# Fitting a nanobody to a transcriptional repressor from Criibacterium bergeronii

A binder at this site faces two chemical demands. Leucine and phenylalanine side chains on the repressor's helices and loops offer a nonpolar surface to cover, while the charged groups and exposed backbone around them need polar partners wherever water is displaced.

The target sequence, possibly a single domain of the repressor: MDKSEVIGLIKKDKKRLTKAKLLIIDYFEDNTDFVDVNTVCEFIGSFADVTTIYRNLEYLEQIGYLELYMRDDKRWYRKKEDYEAHEHYITCKICGKKELLHFCPFTNLENKDIKDFDVKEHIFELIGICNSCRNNKNEK

The starting nanobody: EVQLVESGGGQVETGGSLRLSCQASGSTSSIEDMAWFRQRPGKEREFVATINWGSGSATYGSSVKGRFTISRDNAKSTVYLQMNSLKPEDTAVYYCYAFWDGAQSWGQGTQVTVSS

Structure prediction before any mutation:
């Protein structure tokens, strides 16, 4: 969902386009990683209090602009990915180097094998050891 | 629509001062708030200061309070940021921001560099 689409949805819901909503949308247009609520609060500054920011993040997740991940008793948000536009990575477990995978396993999944569900997202990552770490023999 | 153009950036020594300007054009009568944000090298954009266009009431980020002053000239549709007692950590691109009638506008940014 792009910026113009989410603004259109807010208008269809007869919600005001507040400073907080517009700033949060701009934040997530520029930042694709998961972030916690405190990081968003640092960006917004004094334009909204933490309660208002929390409610706007929930709303944007409910309408499908953001996705929520719950970890370590924290709420983490990012812009919701389109399955056909998202990317998958392989990560080195030693040094953390990331490389882009040039395929998505969901494109090989046939809808006929999944009954009674409308698949909305998938999670796929590879973890390995990059050539630098393997050649240096600095294992552990 | 509101369009924003910043000016006044440059290089200055630690302890020095700069004044940034941002001129608004277009639907300037619809402006409700104007603000400054900045993006330091390798950091995310962050709030600096805001001013209510009607009342002139201003608020500041904690790292700049007491050193920076935001002000406005409604007749010139211009907001200013007076930056005093500058520190190397104030080195950033400074962006002008306006909120107007359910919309927002950003300037292109102006570079401020504070040398040690």
């Amino acid at each position: 969902m792009d910026k113009s689409e989410v603004i259109g949805l807010i208008k269809k819901d007869k919600k005001r386009l507040t400073k907080a909503k517009l700033l949060i949308i701009d934040y997530f247009e520029d930042n694709t990683d998961f972030v916690d609520v405190n990081t968003v609060c640092e960006f917004i500054g004094s334009f909204a209090d933490v309660t208002t920011i929390y409610r706007n993040l929930e709303y944007l997740e409910q309408i499908g602009y953001l996705e929520l991940y719950m970890r370590d008793d924290k709420r983490w948000y990012r812009k919701k990915e389109d399955y056909e536009a998202h990317e998958h990575y392989i990560t080195c477990k030693i040094c953390g180097k990331k490389e882009l995978l040039h395929f998505c396993p969901f494109t090989n999944l046939e809808n006929k094998d999944i009954k009674d569900f409308d698949v909305k997202e998938h999670i796929f990552e590879l973890i390995g050891i990059c050539n630098s770490c393997r050649n240096n023999k600095n294992e552990k | 629509e509101v369009q924003l153009v910043e000016s006044g950036g440059g290089q200055v020594e630690t302890g020095g001062s700069l004044r940034l300007s941002c001129q608004a054009s277009g639907s300037t009568s619809s402006i409700e708030d104007m603000a400054w944000f900045r993006q330091r090298p390798g950091k995310e954009r962050e709030f600096v200061a805001t001013i209510n266009w009607g009342s002139g009431s201003a608020t500041y980020g904690s790292s700049v309070k007491g050193r920076f002053t935001i002000s406005r000239d409604n007749a010139k549709s211009t907001v200013y940021l007076q930056m005093n007692s500058l520190k190397p950590e104030d080195t950033a691109v400074y962006y002008c921001y306006a909120f107007w009638d359910g919309a927002q506008s950003w300037g292109q940014g102006t570079q401020v560099t504070v040398s040690s």

Numbering runs sequentially along each chain, not by an antibody convention. All structures and binding outcomes here are computed, with no affinity measurements behind them.

At the outset, binder F37, Y97 and W106 cover a nonpolar patch formed by target L23, F43 and F47. Binder F99 lies against target T18, K19 and L22, and polar links run from binder D33 to target K19 and from binder Q104 and W106 to target D26. Each step alters the current lead, initially this nanobody, and its changes are kept only if predicted binding improves.

## Step 1: Y97→V/G102→D

With Y97→V/G102→D in place, the binder is predicted to underperform the current lead. Both changes lie in CDR3, where Y97 rests against target L23 and F47, and G102 only grazes target L17 and L22. The variant has no reliably modelled pose, so its contacts are unknown. Valine plausibly leaves a gap where the ring sat, although this step cannot separate the changes.

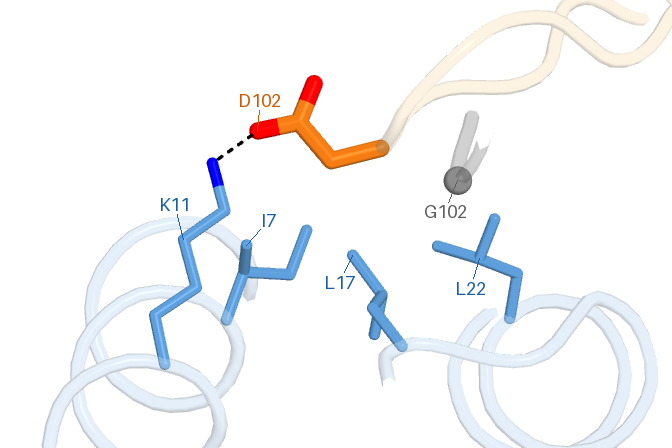
G102→D with target I7, K11, L17 and L22, showing the old side chain in gray, the new in orange and target residues in blue. Dashes in these pictures mark polar contacts in a single prediction; the text goes by what most predictions agree on, which may be fewer bonds.

## Step 2: F99→S/G102→R

Relative to the current lead, F99→S/G102→R makes a much poorer predicted binder. No dependable pose emerges. Serine in CDR3 cannot supply the ring surface that F99 lays against target T18, K19 and L22, and arginine adds positive charge near an already basic target loop. Either could contribute.

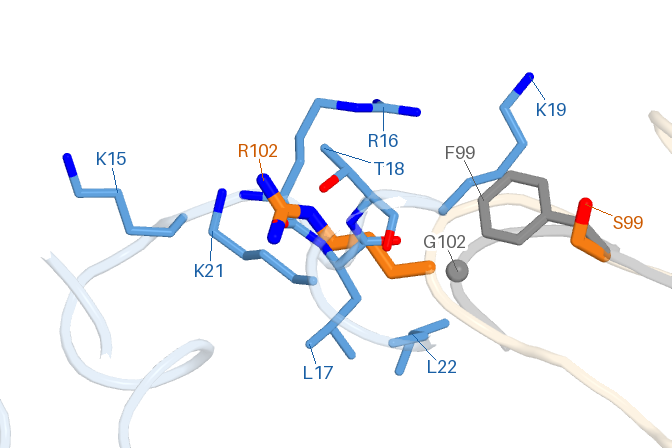
F99→S/G102→R laid onto the earlier design's pose, with target R16, L17, T18, K19 and L22.

## Step 3: D33→E/Y97→R/A103→P

Grafting D33→E/Y97→R/A103→P onto the current lead loosens its predicted grip, and the pose becomes uncertain. Glutamate lengthens the CDR1 side chain that forms a salt bridge with target K19, while proline constrains CDR3 near target L22. Arginine at 97 may also be costly, since it puts a charge where tyrosine covers nonpolar surface.

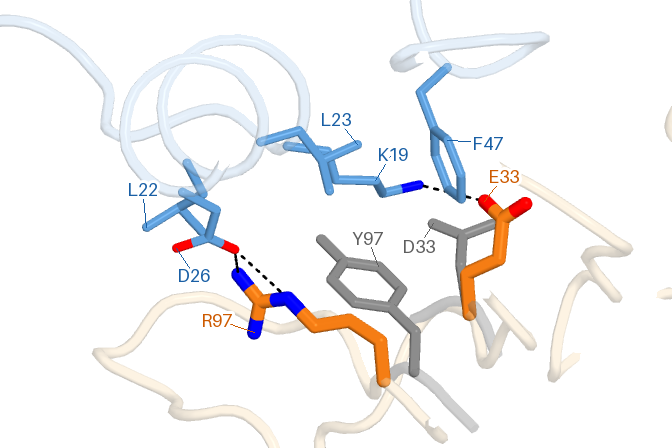
Y97→R and D33→E with target K19, L22, L23, D26 and F47.

## Step 4: T50→Y/Y97→R/A103→L

Versus the current lead, T50→Y/Y97→R/A103→L is expected to bind far worse. The model cannot place it with confidence. Both T50 in CDR2 and Y97 contact target F47, so crowding from one side and added charge from the other may spoil that ring's seat. The part played by leucine at 103 is unresolved.

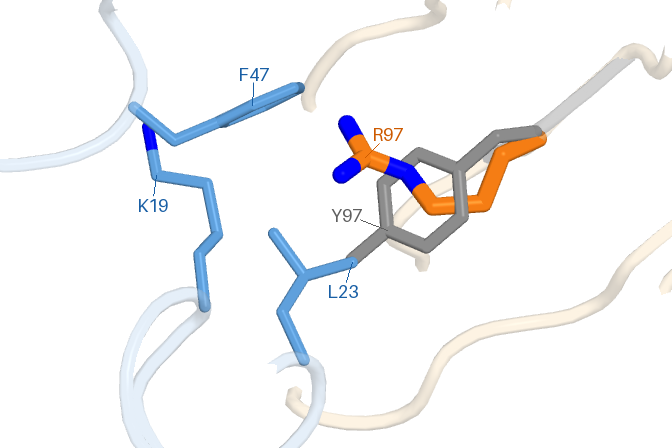
Y97→R laid onto the earlier design's pose, with target K19, L23 and F47.

## Step 5: G102→D

For G102→D, the model expects binding to hold roughly level, so G102 stays. Where glycine merely brushes the target, aspartate forms a salt bridge with target R16. Binder E32 also pairs with R16, and binder F99 gains contact with target L17. These gains may be offset by the cost of stripping water from charged groups. The result also points to Y97→V as the likely liability in step 1.

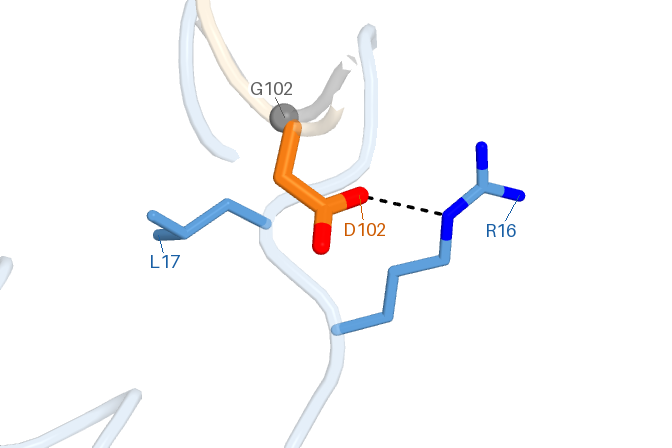
G102→D with target R16 and L17.

## Step 6: Q104→N

With Q104→N in place, the binder is predicted to outbind the current lead, and the change is carried forward. Glutamine at this CDR3 position lies against target L22 and hydrogen-bonds to its backbone and to target D26. Asparagine gives up the backbone bond, keeps the other interactions and reaches target K3. The shorter amide may meet D26 with less flexibility to lose.

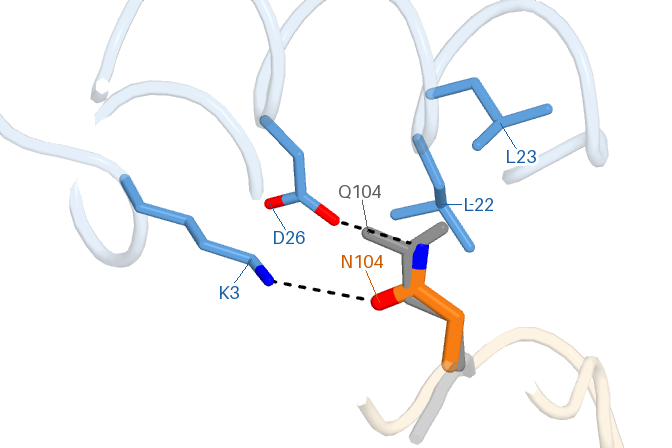
Q104→N with target K3, L22, L23 and D26.

## Step 7: T50→V/F99→Y

Relative to the current lead, T50→V/F99→Y makes a better predicted binder, and both changes are kept. Valine preserves threonine's shape and contact with target F47 while presenting a wholly nonpolar surface. Tyrosine preserves the contacts with target T18, K19 and L22 and adds a hydrogen bond to the backbone of target L17. Both make chemical sense, but their shares of the gain are unknown.

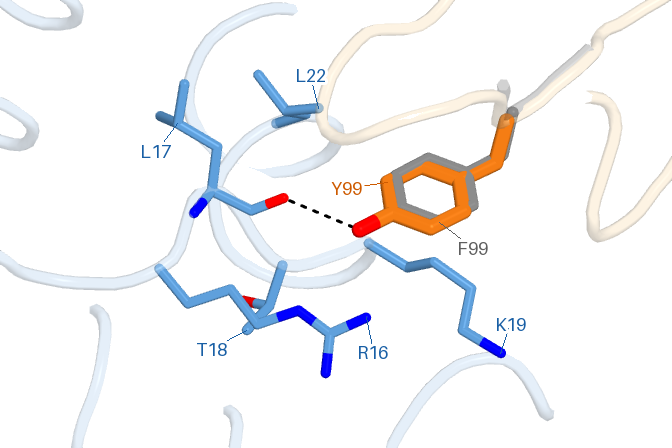
F99→Y with target R16, L17, T18, K19 and L22.

## Step 8: T59→H/G102→I/A103→I

Grafting T59→H/G102→I/A103→I onto the current lead greatly weakens its predicted hold. In CDR2, histidine still touches target S46 but loses threonine's hydrogen bond to it. I102 settles against target L17, whereas I103, like alanine, only skims target L22. The contacts hardly explain so large a fall; adjacent branched residues may strain the CDR3 turn.

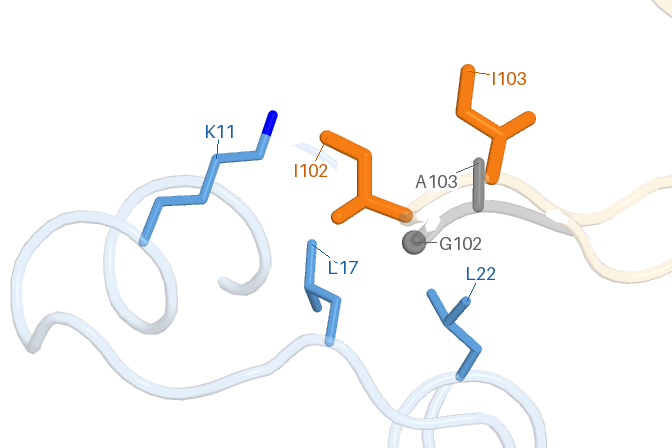
G102→I and A103→I with target K11, L17 and L22.

## Step 9: Y99→D/N104→M

Versus the current lead, Y99→D/N104→M binds far worse in the prediction and has no trustworthy pose. Aspartate removes the ring that covers target L22, and methionine cannot reproduce the amide's hydrogen bond to target D26. A possible charge pairing with target K19 seems not to compensate.

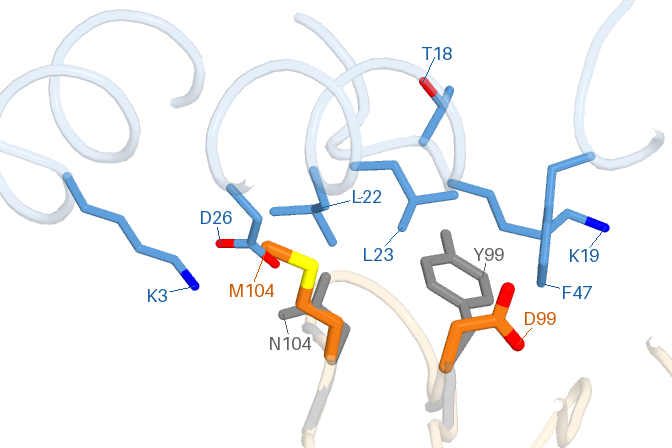
Y99→D/N104→M laid onto the earlier design's pose, with target T18, K19, L22 and D26.

## Step 10: A35→L/Y99→M/G102→V

For A35→L/Y99→M/G102→V, the model expects binding to fall sharply, and it finds no convincing pose. A35 in CDR1 already touches target F47, so leucine may not fit. Methionine lacks tyrosine's flat face and the hydroxyl suited to the target L17 backbone, while valine restricts the turn at 102.

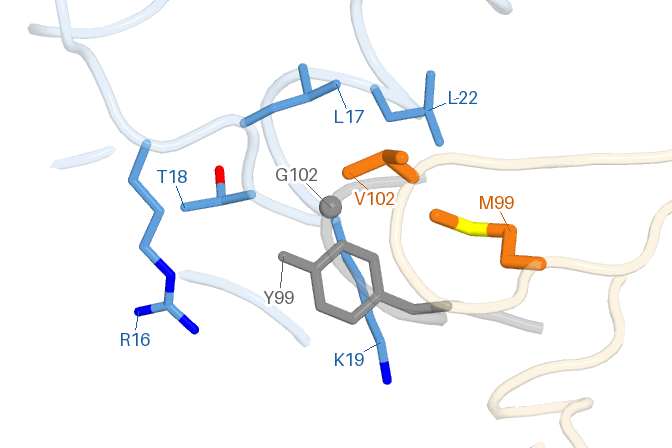
Y99→M and G102→V with target R16, L17, T18, K19 and L22.

## Step 11: Y99→R/N104→D

With Y99→R/N104→D in place, the binder is predicted to trail the current lead by a wide margin. Its placement is uncertain, but in the lead's arrangement arginine would lie beside target K19 and aspartate would face target D26. Favorable contacts would thus give way to likely repulsion at both positions.

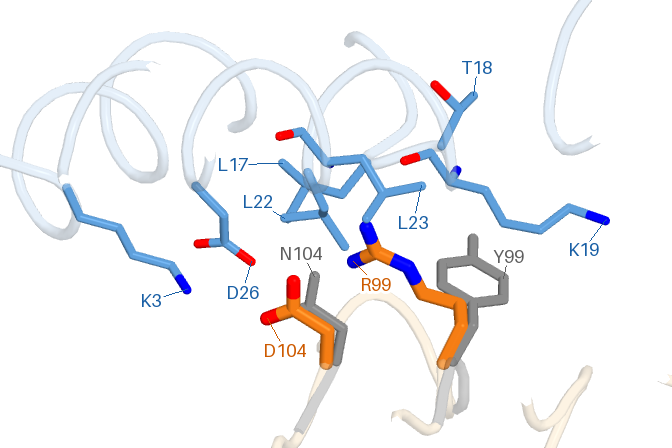
Y99→R/N104→D laid onto the earlier design's pose, with target L17, K19, L22 and D26.

## Step 12: D33→E/Y97→W/Y99→N

Relative to the current lead, D33→E/Y97→W/Y99→N makes a far weaker predicted binder, without a well-defined pose. Glutamate keeps the charge that pairs with target K19 but alters its reach, and tryptophan enlarges the ring against target L23 and F47. Losing the ring at 99 is a plausible cause, though it is not isolated.

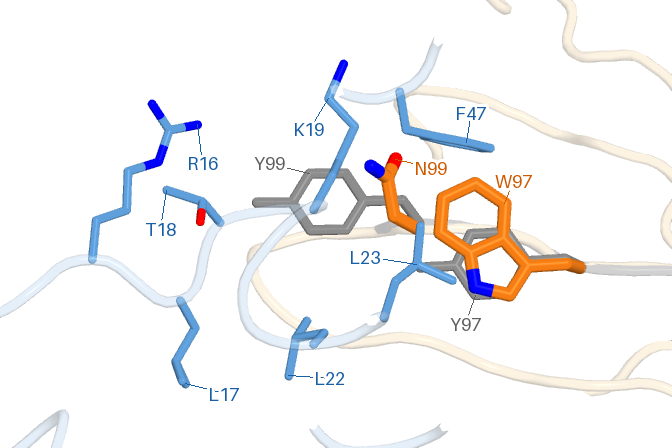
Y99→N and Y97→W laid onto the earlier design's pose, with target K19, L22, L23 and F47.

## Step 13: Y99→F/N104→G

Grafting Y99→F/N104→G onto the current lead severely loosens its predicted grip. Phenylalanine retains target K19 and L22 but loses the T18 contact and the L17 backbone bond. Glycine scarcely reaches target L22 and gives up the bond to target D26. Binder W106 now leans against D26, while binder F47 loses contact with target S46. An aromatic ring at 99 appears insufficient when these polar links go together.

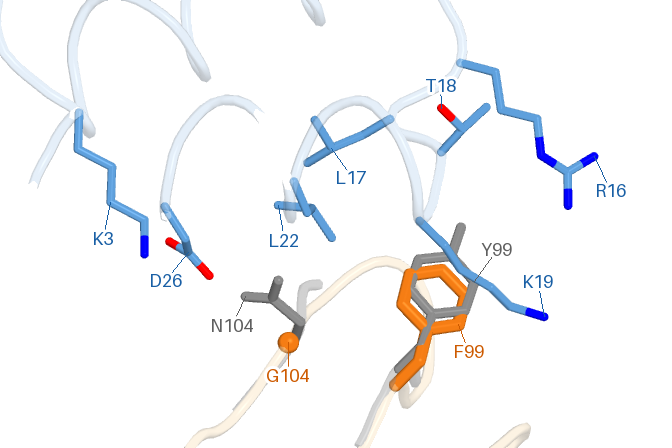
Y99→F/N104→G with target L17, T18, K19, L22 and D26.

## Step 14: D33→T/V50→T/N104→D

Versus the current lead, D33→T/V50→T/N104→D is predicted to bind much worse, and no reliable pose results. Threonine at 33 cannot form the salt bridge with target K19, and aspartate at 104 would confront target D26. These seem likelier causes than threonine at 50, which earlier leads accommodate beside target F47.

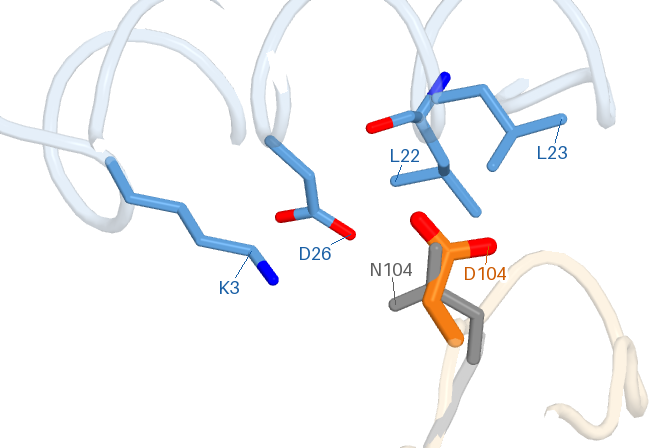
N104→D laid onto the earlier design's pose, with target K3, L22, L23 and D26.

## Step 15: T59→S/W100→Y/G102→E

For T59→S/W100→Y/G102→E, the model expects binding to rise, and all three changes pass into the current lead. Glutamate at 102 lies along target R16 and L17, forming a salt bridge with the former and a hydrogen bond to the latter's backbone. Its extra length may allow what aspartate does not achieve in step 5. Serine at 59 loses the hydrogen bond to target S46, and neither residue at 100 in CDR3 touches the target steadily. The contacts suggest E102 as the source of the gain, but it is not tested alone.

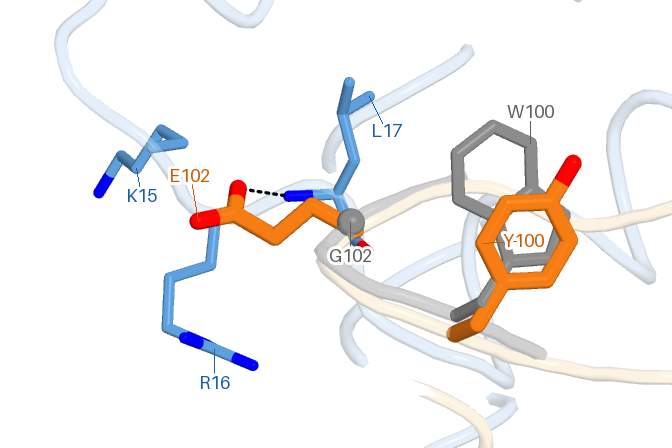
G102→E and W100→Y with target K15, R16 and L17.

## Step 16: V50→I

With V50→I in place, the binder is predicted to fall short of the current lead. Both residues rest against target F47, so the contacts do not explain the loss. The extra carbon may crowd a space that valine already fills.

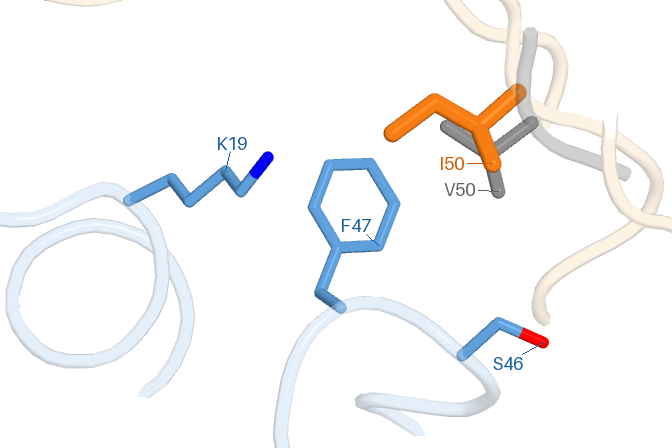
V50→I with target K19, S46 and F47.

## Step 17: A35→L/Y99→A/A103→L

Relative to the current lead, A35→L/Y99→A/A103→L makes a much poorer predicted binder that cannot be placed reliably. Alanine at 99 removes both the ring against target T18, K19 and L22 and the hydroxyl near target L17. Added bulk beside target F47 and L22 does not appear to make up for this, and may itself interfere.

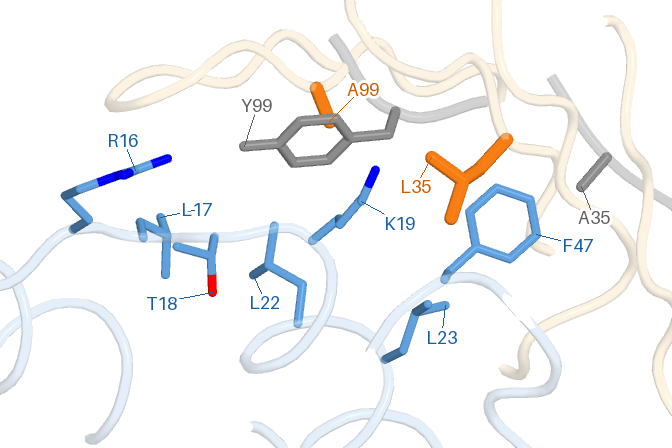
Y99→A and A35→L with target L17, K19, L22, L23 and F47.

## Step 18: Y97→W/N104→S

Grafting Y97→W/N104→S onto the current lead weakens its predicted grip. Tryptophan keeps the contacts with target L23 and F47 and extends to target K19. Serine, however, only brushes target L22 and D26, losing asparagine's hydrogen bond. That loss may outweigh the broader ring contact, or the larger ring may itself fit less well.

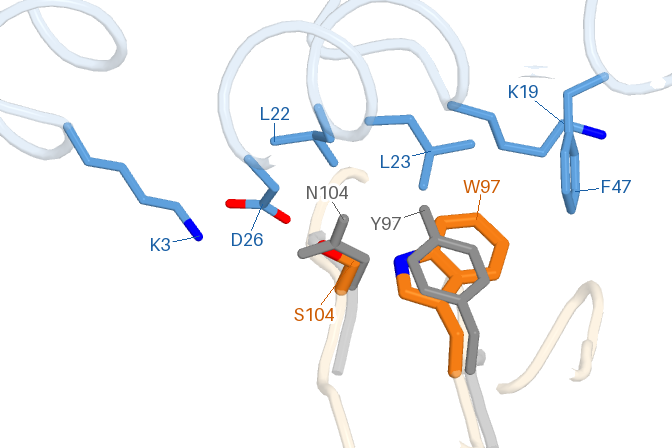
Y97→W/N104→S with target K19, L22, L23, D26 and F47.

## The combined changes: T50→V/T59→S/F99→Y/W100→Y/G102→E/Q104→N

The best design overall comes from step 15. It is predicted to bind far better than the starting nanobody, with a confidently modelled interface.

Its sequence: EVQLVESGGGQVETGGSLRLSCQASGSTSSIEDMAWFRQRPGKEREFVAVINWGSGSASYGSSVKGRFTISRDNAKSTVYLQMNSLKPEDTAVYYCYAYYDEANSWGQGTQVTVSS

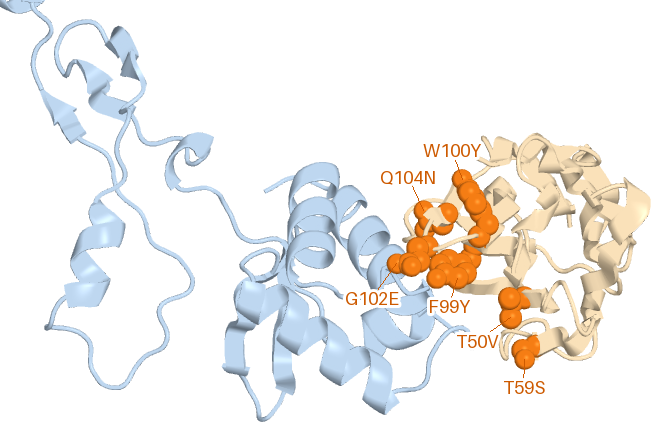
The whole final complex, with the target pale blue, the binder pale orange and side chains that differ from the start as orange spheres.

## What this target wants from a binder

The predictions favor an aromatic core, with binder F37, Y97 and W106 over target L23, F43 and F47, and binder F47 against the target loop from G45 to F47. Beside target F47, they favor small nonpolar side chains, alanine at binder 35 and valine at 50. Tyrosine at binder 99 supplies both a ring for target T18, K19 and L22 and a hydrogen bond to the target L17 backbone.

Around this core, the favored design matches polar groups by charge and reach. Binder D33 pairs with target K19, E102 with target R16 and the L17 backbone, and N104 and W106 with target D26. In the framework, binder E44 hydrogen-bonds to target Y27 and R45 pairs with target D30.

The predictions argue against losing the rings at binder 97 or 99, adding bulk at 35, 50 or 103, and replacing the amide at 104, especially with an acid facing target D26. Most of that evidence comes from combined changes. Only Q104→N, a gain, and V50→I, a loss, shift predicted binding when tested alone, and each turns on a single carbon of side-chain length.